# A two-helix minibinder against a DUF4149 protein

We begin with a minibinder of 76 residues, whose two helices lie against a largely helical, hydrophobic surface. That surface belongs to our target, a DUF4149 domain-containing protein from Emiliania huxleyi. Every structure here is predicted, and every binding outcome is computed from those structures rather than measured.

The target sequence: MLAIILALPALVVHHNDIAPSNALKLRGGVALDTKTLNTINGLYHVGFGAALYADPNAFADSGASPIKYTADAEGPVGAFTSRAFGAMMLALSSAAYFDPESTGVLKAFAIAEALFTPILVKNIQDGEPAFKKKMWIFQSFVHIPLAALMLFKAFK

The starting design: SRETSESLIRIAISLASRGFSSFLRSARLRRAAEESDGEDREELKEAASKASSGFFFDFFGFRVLLLPALIRDFRD

Predicted complex (target, then binder):
């Protein structure tokens, strides 16, 4: 399991290899394109997905994690929930791996970010002891604008 | 004029490499803590927590990386 988890980000980067070309240099730059967005979003989902799948407690004790309460992940239902969430993130990232230029994959990433927005708000409202309220507020300043911009980019 | 996509990918590779090293270190430290008692166990748990935080910040960095790039893209 750990060997597979270690290999996934390397496989995504290698498969989606993006390198400058002389044609790009002659044209003065590279616009932010679908392949780049799918690669970076794919890496995000592989990383967190692999961690949640392999080790439900990976973030529970982390000072940086916005989830403070480890008991939700330590019981059988909490562990199932963490692994199931990780599995879905890995499945989504695999779509980016197999079809990195797909606008359908970009739309899926944008929808996933948008669907997490009400979850982030609910977690801020619930707060302690389960959630580190200040950390969730900090992260929402990144996630919520990102959701809006990703939706606009994906569905323009 | 700077090539935005190539810079983002280089940073992403760096973050992914560091993040997976931190994840592995955290997993090893948690396992070692399970085999330890008293003050040694607590010291290993704290080290695992720091390594897990490193992983979290490296992979959360992908979101931080994307946000300003998308803002710039929309201003064009």
């Amino acid at each position: 399991m750990l060997a597979i988890i270690l290999a996934l980000p390397a496989l995504v980067v290698h498969h989606n290899d993006i390198a400058p070309s002389n044609a790009l240099k002659l044209r003065g730059g590279v616009a932010l394109d679908t392949k780049t967005l799918n690669t970076i979003n794919g890496l995000y989902h592989v990383g967190f997905g692999a961690a949640l799948y392999a080790d439900p407690n990976a973030f529970a004790d982390s000072g940086a994690s916005p989830i403070k309460y480890t008991a939700d992940a330590e019981g059988p239902v909490g562990a199932f929930t963490s692994r199931a969430f990780g599995a879905m993130m890995l499945a989504l990232s695999s779509a980016a791996y197999f079809d990195p230029e797909s606008t359908g994959v970009l739309k899926a990433f944008a929808i996933a970010e948008a669907l997490f927005t009400p979850i982030l708000v609910k977690n801020i409202q619930d707060g302690e002891p389960a959630f580190k309220k200040k950390m969730w507020i900090f992260q929402s300043f990144v996630h919520i604008p990102l959701a809006a911009l990703m939706l606009f980019k994906a569905f323009k | 004029s700077r090539e935005t996509s190539e810079s983002l990918i280089r940073i992403a590779i760096s973050l992914a490499s560091r993040g997976f090293s931190s994840f592995l270190r955290s997993a090893r430290l948690r396992r070692a803590a399970e085999e330890s008692d008293g003050e040694d166990r607590e010291e290993l748990k704290e080290a695992a927590s720091k390594a897990s935080s490193g992983f979290f910040f490296d992979f959360f960095g992908f979101r931080v990386l994307l946000l300003p790039a998308l803002i710039r893209d929309f201003r064009d």

The binder's first helix reaches from Ser5, hydrogen-bonded to the backbone of target Ala31, to Arg30, which pairs with target Asp55. Its second helix supplies most of the contacts. A cluster of phenylalanines meets the target around Phe48 and Val142, and farther along, leucines rest against target Ile40, Leu146 and Leu149. We compare each variant with the best design so far, which we call the template.

## S5W and L8V

We first make S5W and L8V together, and predicted affinity is lower. In the template, binder Ser5 bonds to the target backbone and binder Leu8 leans on target Ile40. The variant cannot be placed reliably, so we have no new contacts to read. Tryptophan may crowd a small polar site, or valine may reach too little.

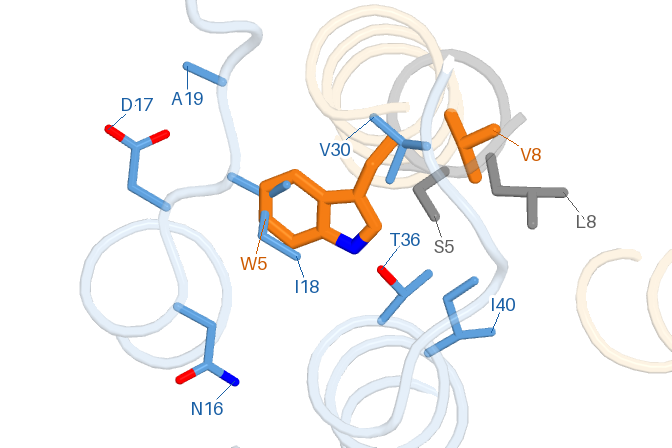
S5W and L8V, with the variant laid onto the earlier pose, old side chains in gray, new ones in orange, and target residues including Ile18, Thr36 and Ile40 in blue. Dashes in these pictures mark polar contacts in a single prediction; the text goes by what most predictions agree on, which may be fewer bonds.

## F74H

With F74H, near the end of the second helix, predicted affinity is about the same. Histidine keeps the phenylalanine's contacts with target Leu149 and Phe152, though not with Lys153. A more polar flat ring seems to serve here, but it brings no clear gain, so the template stays.

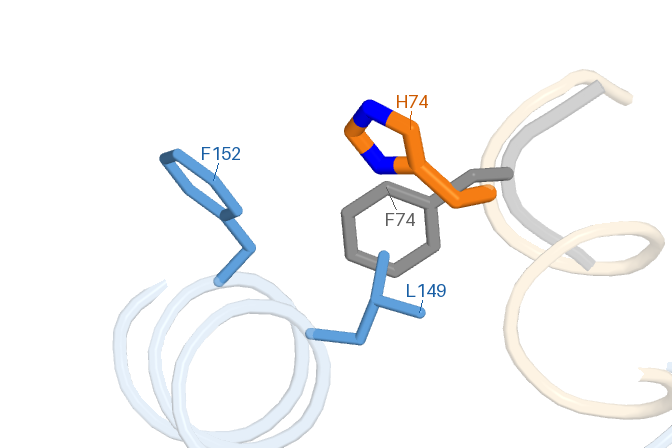
F74H beside target Leu149 and Phe152, with the old binder laid onto the new pose.

## A27Y and I71W

The pair A27Y and I71W is predicted to improve binding. On the binder's first helix, Ala27 has no consistent partner, whereas tyrosine reaches target Leu2 and Asp55. On its second, Ile71 only grazes target Leu149, and tryptophan settles against it. Both rings plausibly cover spare surface at the margins, although we cannot divide the credit. Both enter the template.

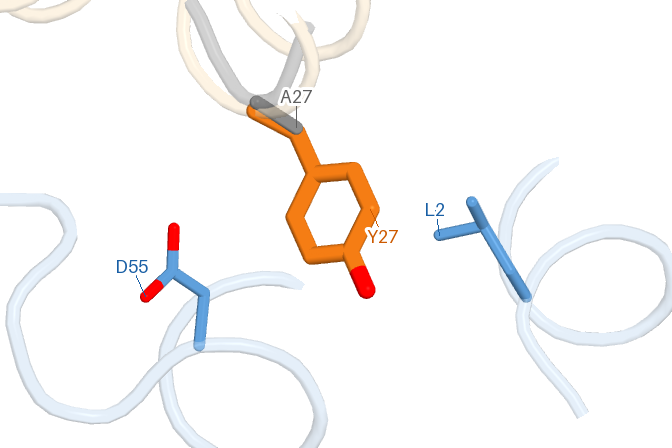
A27Y with target Leu2 and Asp55.

## R63E

Now R63E reverses a charge in the second helix, and predicted affinity is higher. The arginine hydrogen-bonds to target Asn41 and forms a salt bridge with target Glu113. Glutamate instead hydrogen-bonds to target Tyr44 and His143, while staying against Leu146.

Notice that this leaves a negative charge near target Glu113, which should be unfavorable. Presumably the shorter side chain and its new bonds suit the site well enough to outweigh that. We carry R63E forward.

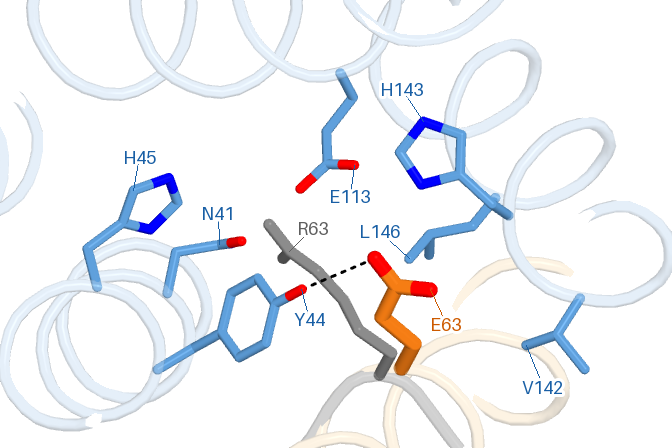
R63E among target Asn41, Tyr44, Glu113, His143 and Leu146.

## F56L

F56L, in the binder's phenylalanine cluster, leaves predicted affinity essentially unchanged. The ring lies on target loop residues Ala64 and Pro66, while leucine meets target Phe48, Phe59, Ala64 and Ser65. This looks like an even exchange of packing, and the template keeps phenylalanine.

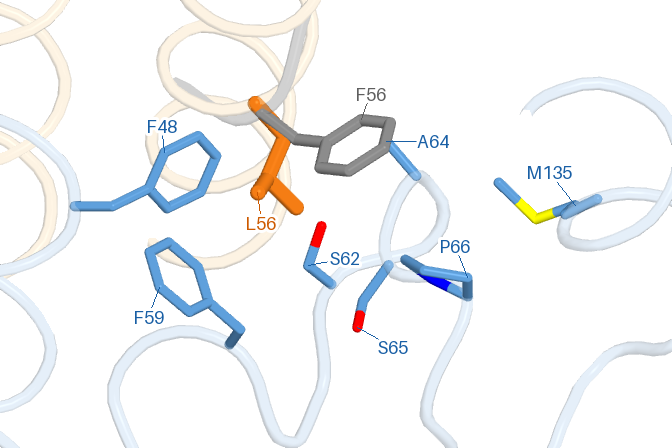
F56L near target Phe48, Phe59, Ala64, Ser65 and Pro66.

## S53T and F60R

Together, S53T and F60R are predicted to impair binding. Binder Ser53 bonds to the backbone of target Gly63 and Ala64, while threonine bonds to target Ser62. Binder Phe60 rests on target Phe138, Gln139 and Val142, and arginine trades that packing for hydrogen bonds to target Gln139 and the Ala64 backbone. Those bonds may not repay the loss of a hydrophobic ring, though the threonine could also contribute.

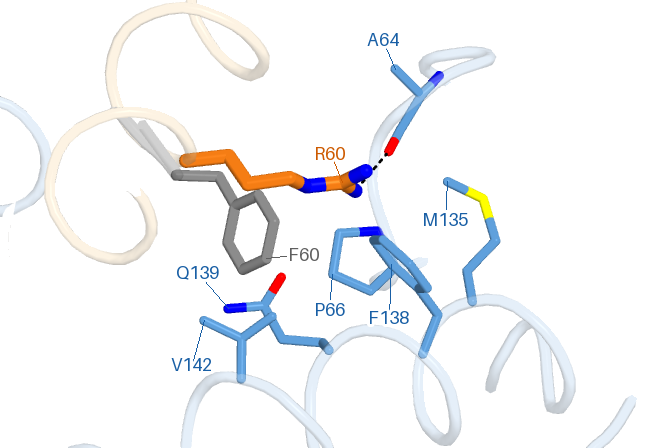
F60R with target Ala64, Phe138, Gln139 and Val142.

## F20M

For F20M, on the first helix, predicted affinity holds about level. Phenylalanine touches target Ile5, Pro9 and Gly47, whereas methionine merely brushes Gly47. The contacts do not explain why losing this packing costs so little. The template is unchanged.

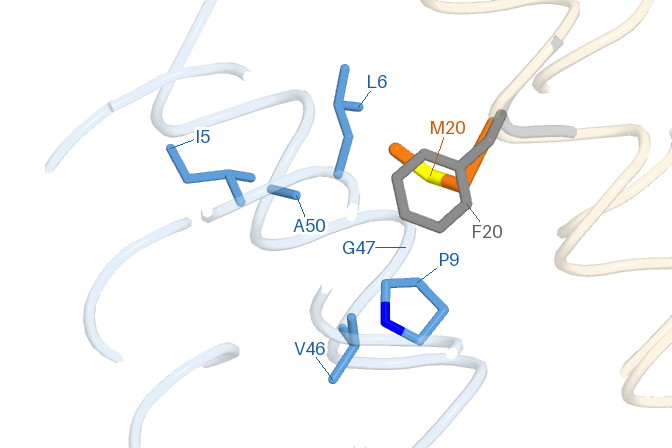
F20M beside target Ile5, Leu6, Pro9 and Gly47.

## S5H and E63V

When we combine S5H with E63V, predicted affinity is much lower. In the template, binder Ser5 engages target Ala31 and Thr36, and binder Glu63 bonds to target Tyr44 and His143. No dependable arrangement emerges for the variant. Valine's side chain cannot form hydrogen bonds, and histidine may be too large for the serine's place, so either change could be responsible.

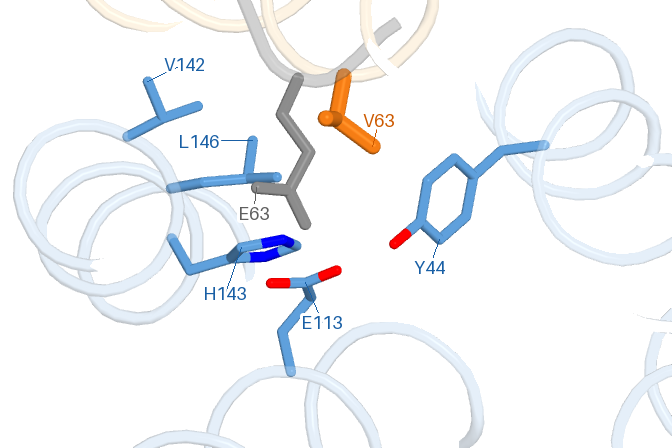
E63V with target Tyr44, Glu113, His143 and Leu146.

## D73Y

D73Y, late in the second helix, is predicted to impair binding severely. Aspartate sits against target Leu32 and forms a salt bridge with target Lys153. Tyrosine gives up both interactions, lying along that lysine and hydrogen-bonding to target Lys156. The charge pair is probably worth more than what replaces it.

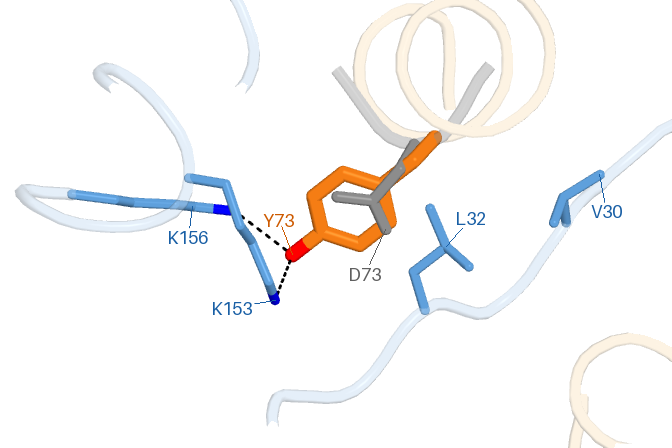
D73Y near target Leu32, Lys153 and Lys156.

## F60V

With F60V alone, predicted affinity is lower. Valine loses the ring's contacts with target Phe138, Gln139 and Val142, and only skims target Phe48. Because this change comes by itself, we have firmer grounds to infer that filling this largely hydrophobic patch matters.

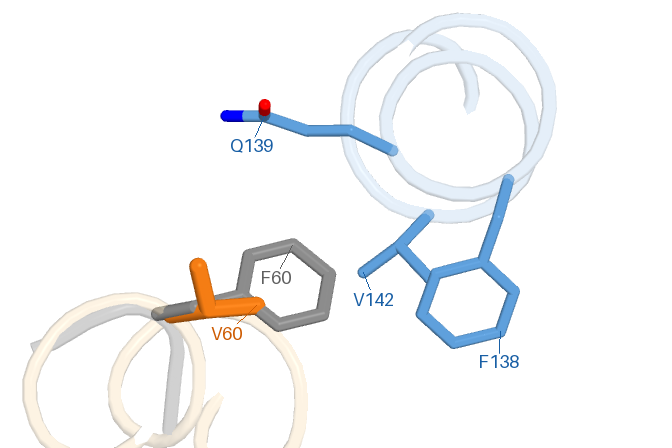
F60V facing target Phe138, Gln139 and Val142.

## L24Y and L66W

L24Y and L66W put an aromatic ring on each helix, and predicted affinity is far lower. At binder position 24, tyrosine touches target Leu2 and Leu6, just as leucine does. At position 66, leucine meets target Ile40, while tryptophan also reaches target Asn41, Tyr44 and Leu146. Meanwhile, binder Leu70 loses target Lys153. More contact need not mean a better fit: the tryptophan may displace its helix, though we cannot rule out the tyrosine.

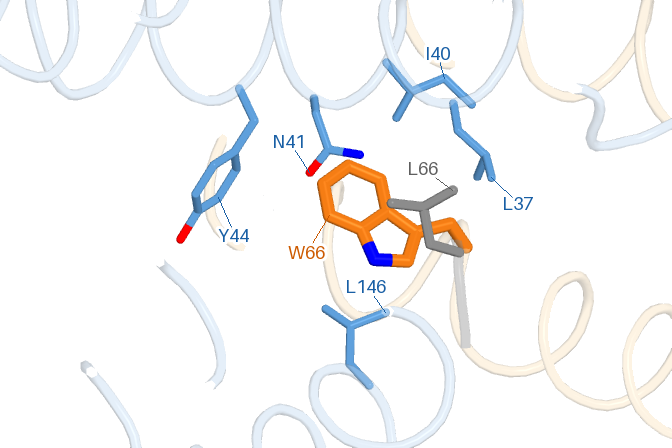
L66W among target Ile40, Asn41, Tyr44 and Leu146.

## I9L and L24P

On the first helix, I9L with L24P is predicted to impair binding greatly. In the template, binder Ile9 touches target Thr36, and binder Leu24 covers target Leu2 and Leu6. The variant's placement is too uncertain to describe. Proline is the natural suspect, since it interrupts a helix's backbone hydrogen bonds, but it is not tested alone.

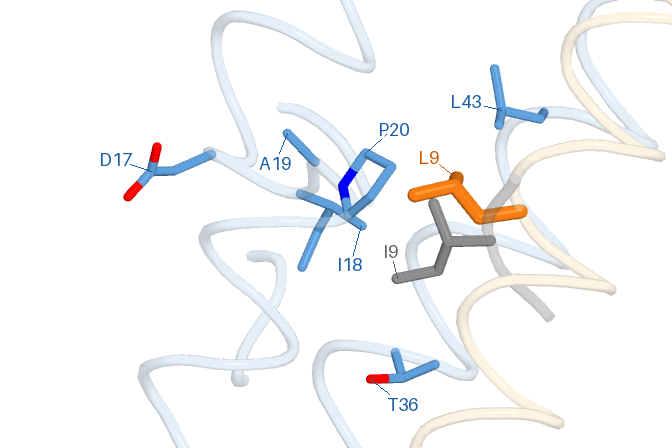
I9L near target Ile18, Thr36 and Leu43.

## L8I and L67Y

After L8I and L67Y, predicted affinity is much lower. Either side chain at binder position 8 makes only glancing contact with target Leu32 and Ile40. Binder Leu67 nestles against target Val142, Pro145 and Leu146. Tyrosine keeps those partners and adds target Leu149 and hydrogen bonds to the target backbone, yet binder Leu70 loses target Leu32. The contacts hardly account for so large a drop; perhaps the bigger ring disturbs neighboring packing.

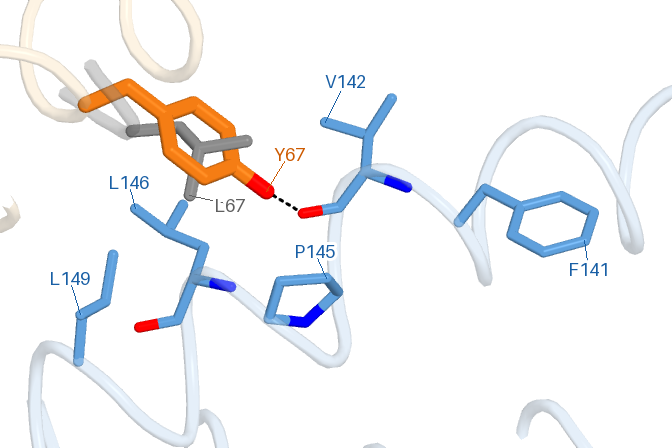
L67Y against target Val142, Pro145, Leu146 and Leu149.

## F74V

F74V is predicted to impair binding. In the current template the phenylalanine touches target Leu149, and valine touches both Leu149 and Phe152, so lost partners are no explanation. Recall that histidine is tolerated here, on an earlier template. A flat ring may cover this surface better, or valine's branching near the backbone may suit the helix poorly.

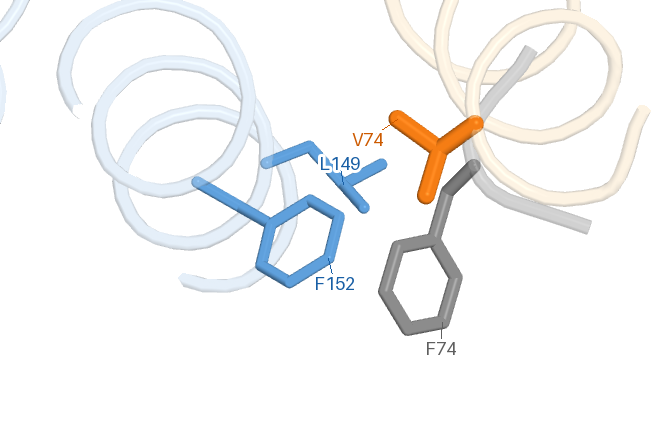
F74V beside target Leu149 and Phe152.

## L66F

For the single change L66F, predicted affinity is far lower. Both side chains touch target Ile40, but with phenylalanine present, binder Leu70 loses target Leu37 and Lys153. The variant containing L66W loses that same lysine contact. Together they suggest that an aromatic ring at binder position 66 keeps the next helical turn from seating properly.

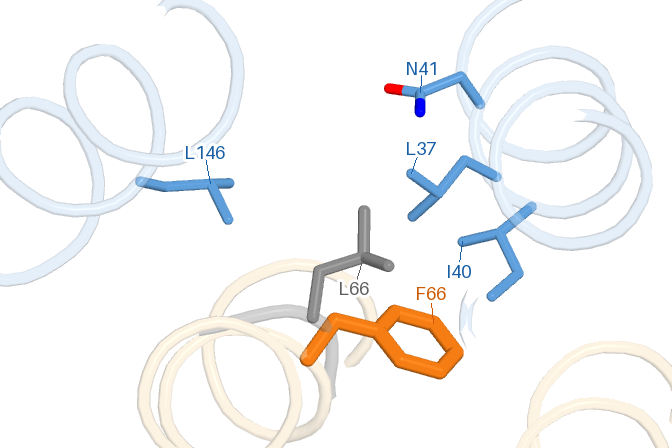
L66F with target Leu37, Ile40, Asn41 and Leu146.

## F60W and E63V

Pairing F60W with E63V is predicted to impair binding. Tryptophan retains the phenylalanine's partners and adds a hydrogen bond to target Gln139. Valine lies against target Tyr44 and His143 but lacks the glutamate's hydrogen bonds to them. Farther away, binder Phe23 and Tyr27 lose target Asp55. The missing bonds are a plausible cause, since both variants containing E63V fare poorly, though neither isolates it.

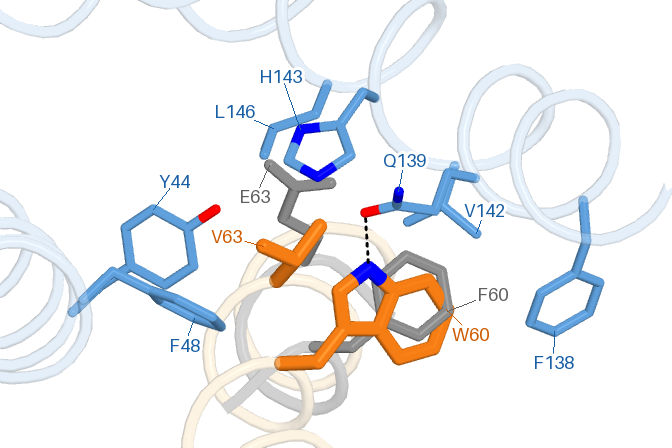
E63V and F60W among target Tyr44, Phe138, Gln139, Val142 and His143.

## S5M

With S5M, predicted affinity is lower. Methionine touches target Leu32, at the price of serine's bond to the backbone of target Ala31 and its contact with Thr36. This agrees with the paired variants carrying tryptophan or histidine here, and suggests that the site prefers a small hydrogen-bonding side chain.

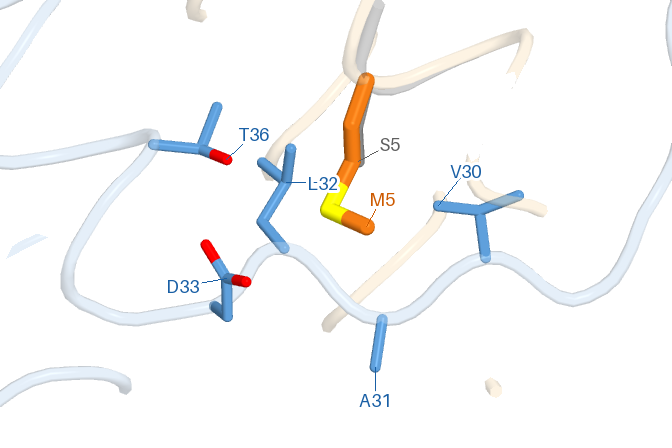
S5M near target Ala31, Leu32 and Thr36, with the old binder laid onto the new pose.

## E6A and S52F

Combining E6A with S52F is predicted to improve binding. Binder Glu6 scarcely reaches target Ala19, and alanine has no lasting contact. On the second helix, binder Ser52 only grazes target Ala58 and Ser62, whereas phenylalanine lies against target Ala58, Phe59 and Ser65. Elsewhere, binder Arg31 gains a salt bridge to target Asp55 and binder Ile9 reaches target Ile40, while binder Phe55 loses target Phe59. The new ring probably fills underused space, but E6A may contribute too. Both changes are kept.

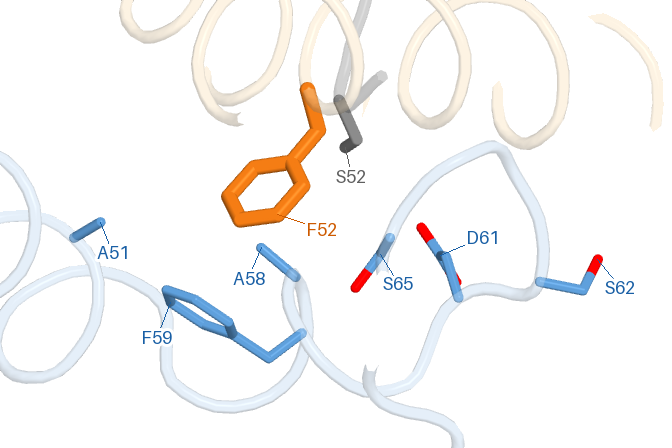
S52F with target Ala58, Phe59, Ser62 and Ser65.

## What this target wants from a binder

That variant is our best overall. It carries E6A, A27Y, S52F, R63E and I71W, and its predicted affinity is far higher than the starting design's, with a confidently modelled interface.

The final design: SRETSASLIRIAISLASRGFSSFLRSYRLRRAAEESDGEDREELKEAASKAFSGFFFDFFGFEVLLLPALWRDFRD

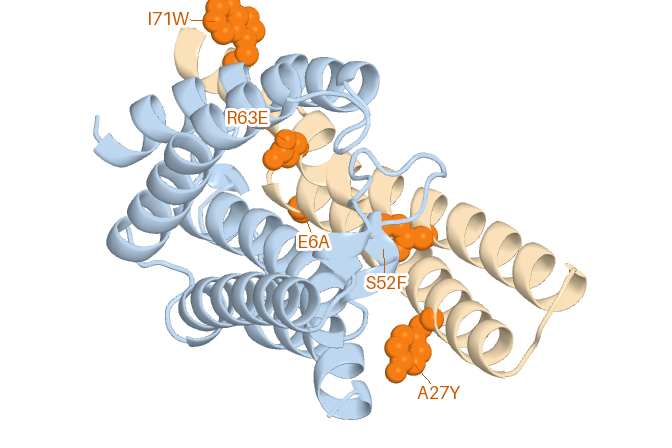
The whole final complex, with the target in pale blue, the binder in pale orange, and side chains that differ from the start as orange spheres.

The predictions favor a hydrophobic face on the binder's second helix, with side chains sized to their places. Its phenylalanines at 55, 59 and 62 cover the target between Ile40 and Ala51, although no variant tests them. Phenylalanine at binder position 60 suits the patch around target Phe138 and Val142. Leucine is favored at binder positions 66 and 67, and a ring at 74. There is more freedom at 20 and 56, which accept methionine and leucine respectively.

Added aromatic bulk is favored where the binder previously makes little contact, at positions 27, 52 and 71, bearing in mind that each of those changes arrives in a pair.

The predictions also favor particular polar partners: binder Ser5 near target Ala31 and Thr36, binder Glu63 bonded to target Tyr44 and His143, and binder Asp73 paired with target Lys153. They argue against replacing these with bulky or nonpolar groups, against valine at binder positions 60 and 74, and strongly against an aromatic ring at 66. On the less direct evidence of paired changes, they also disfavor arginine at 60, tyrosine at 67 and proline at 24.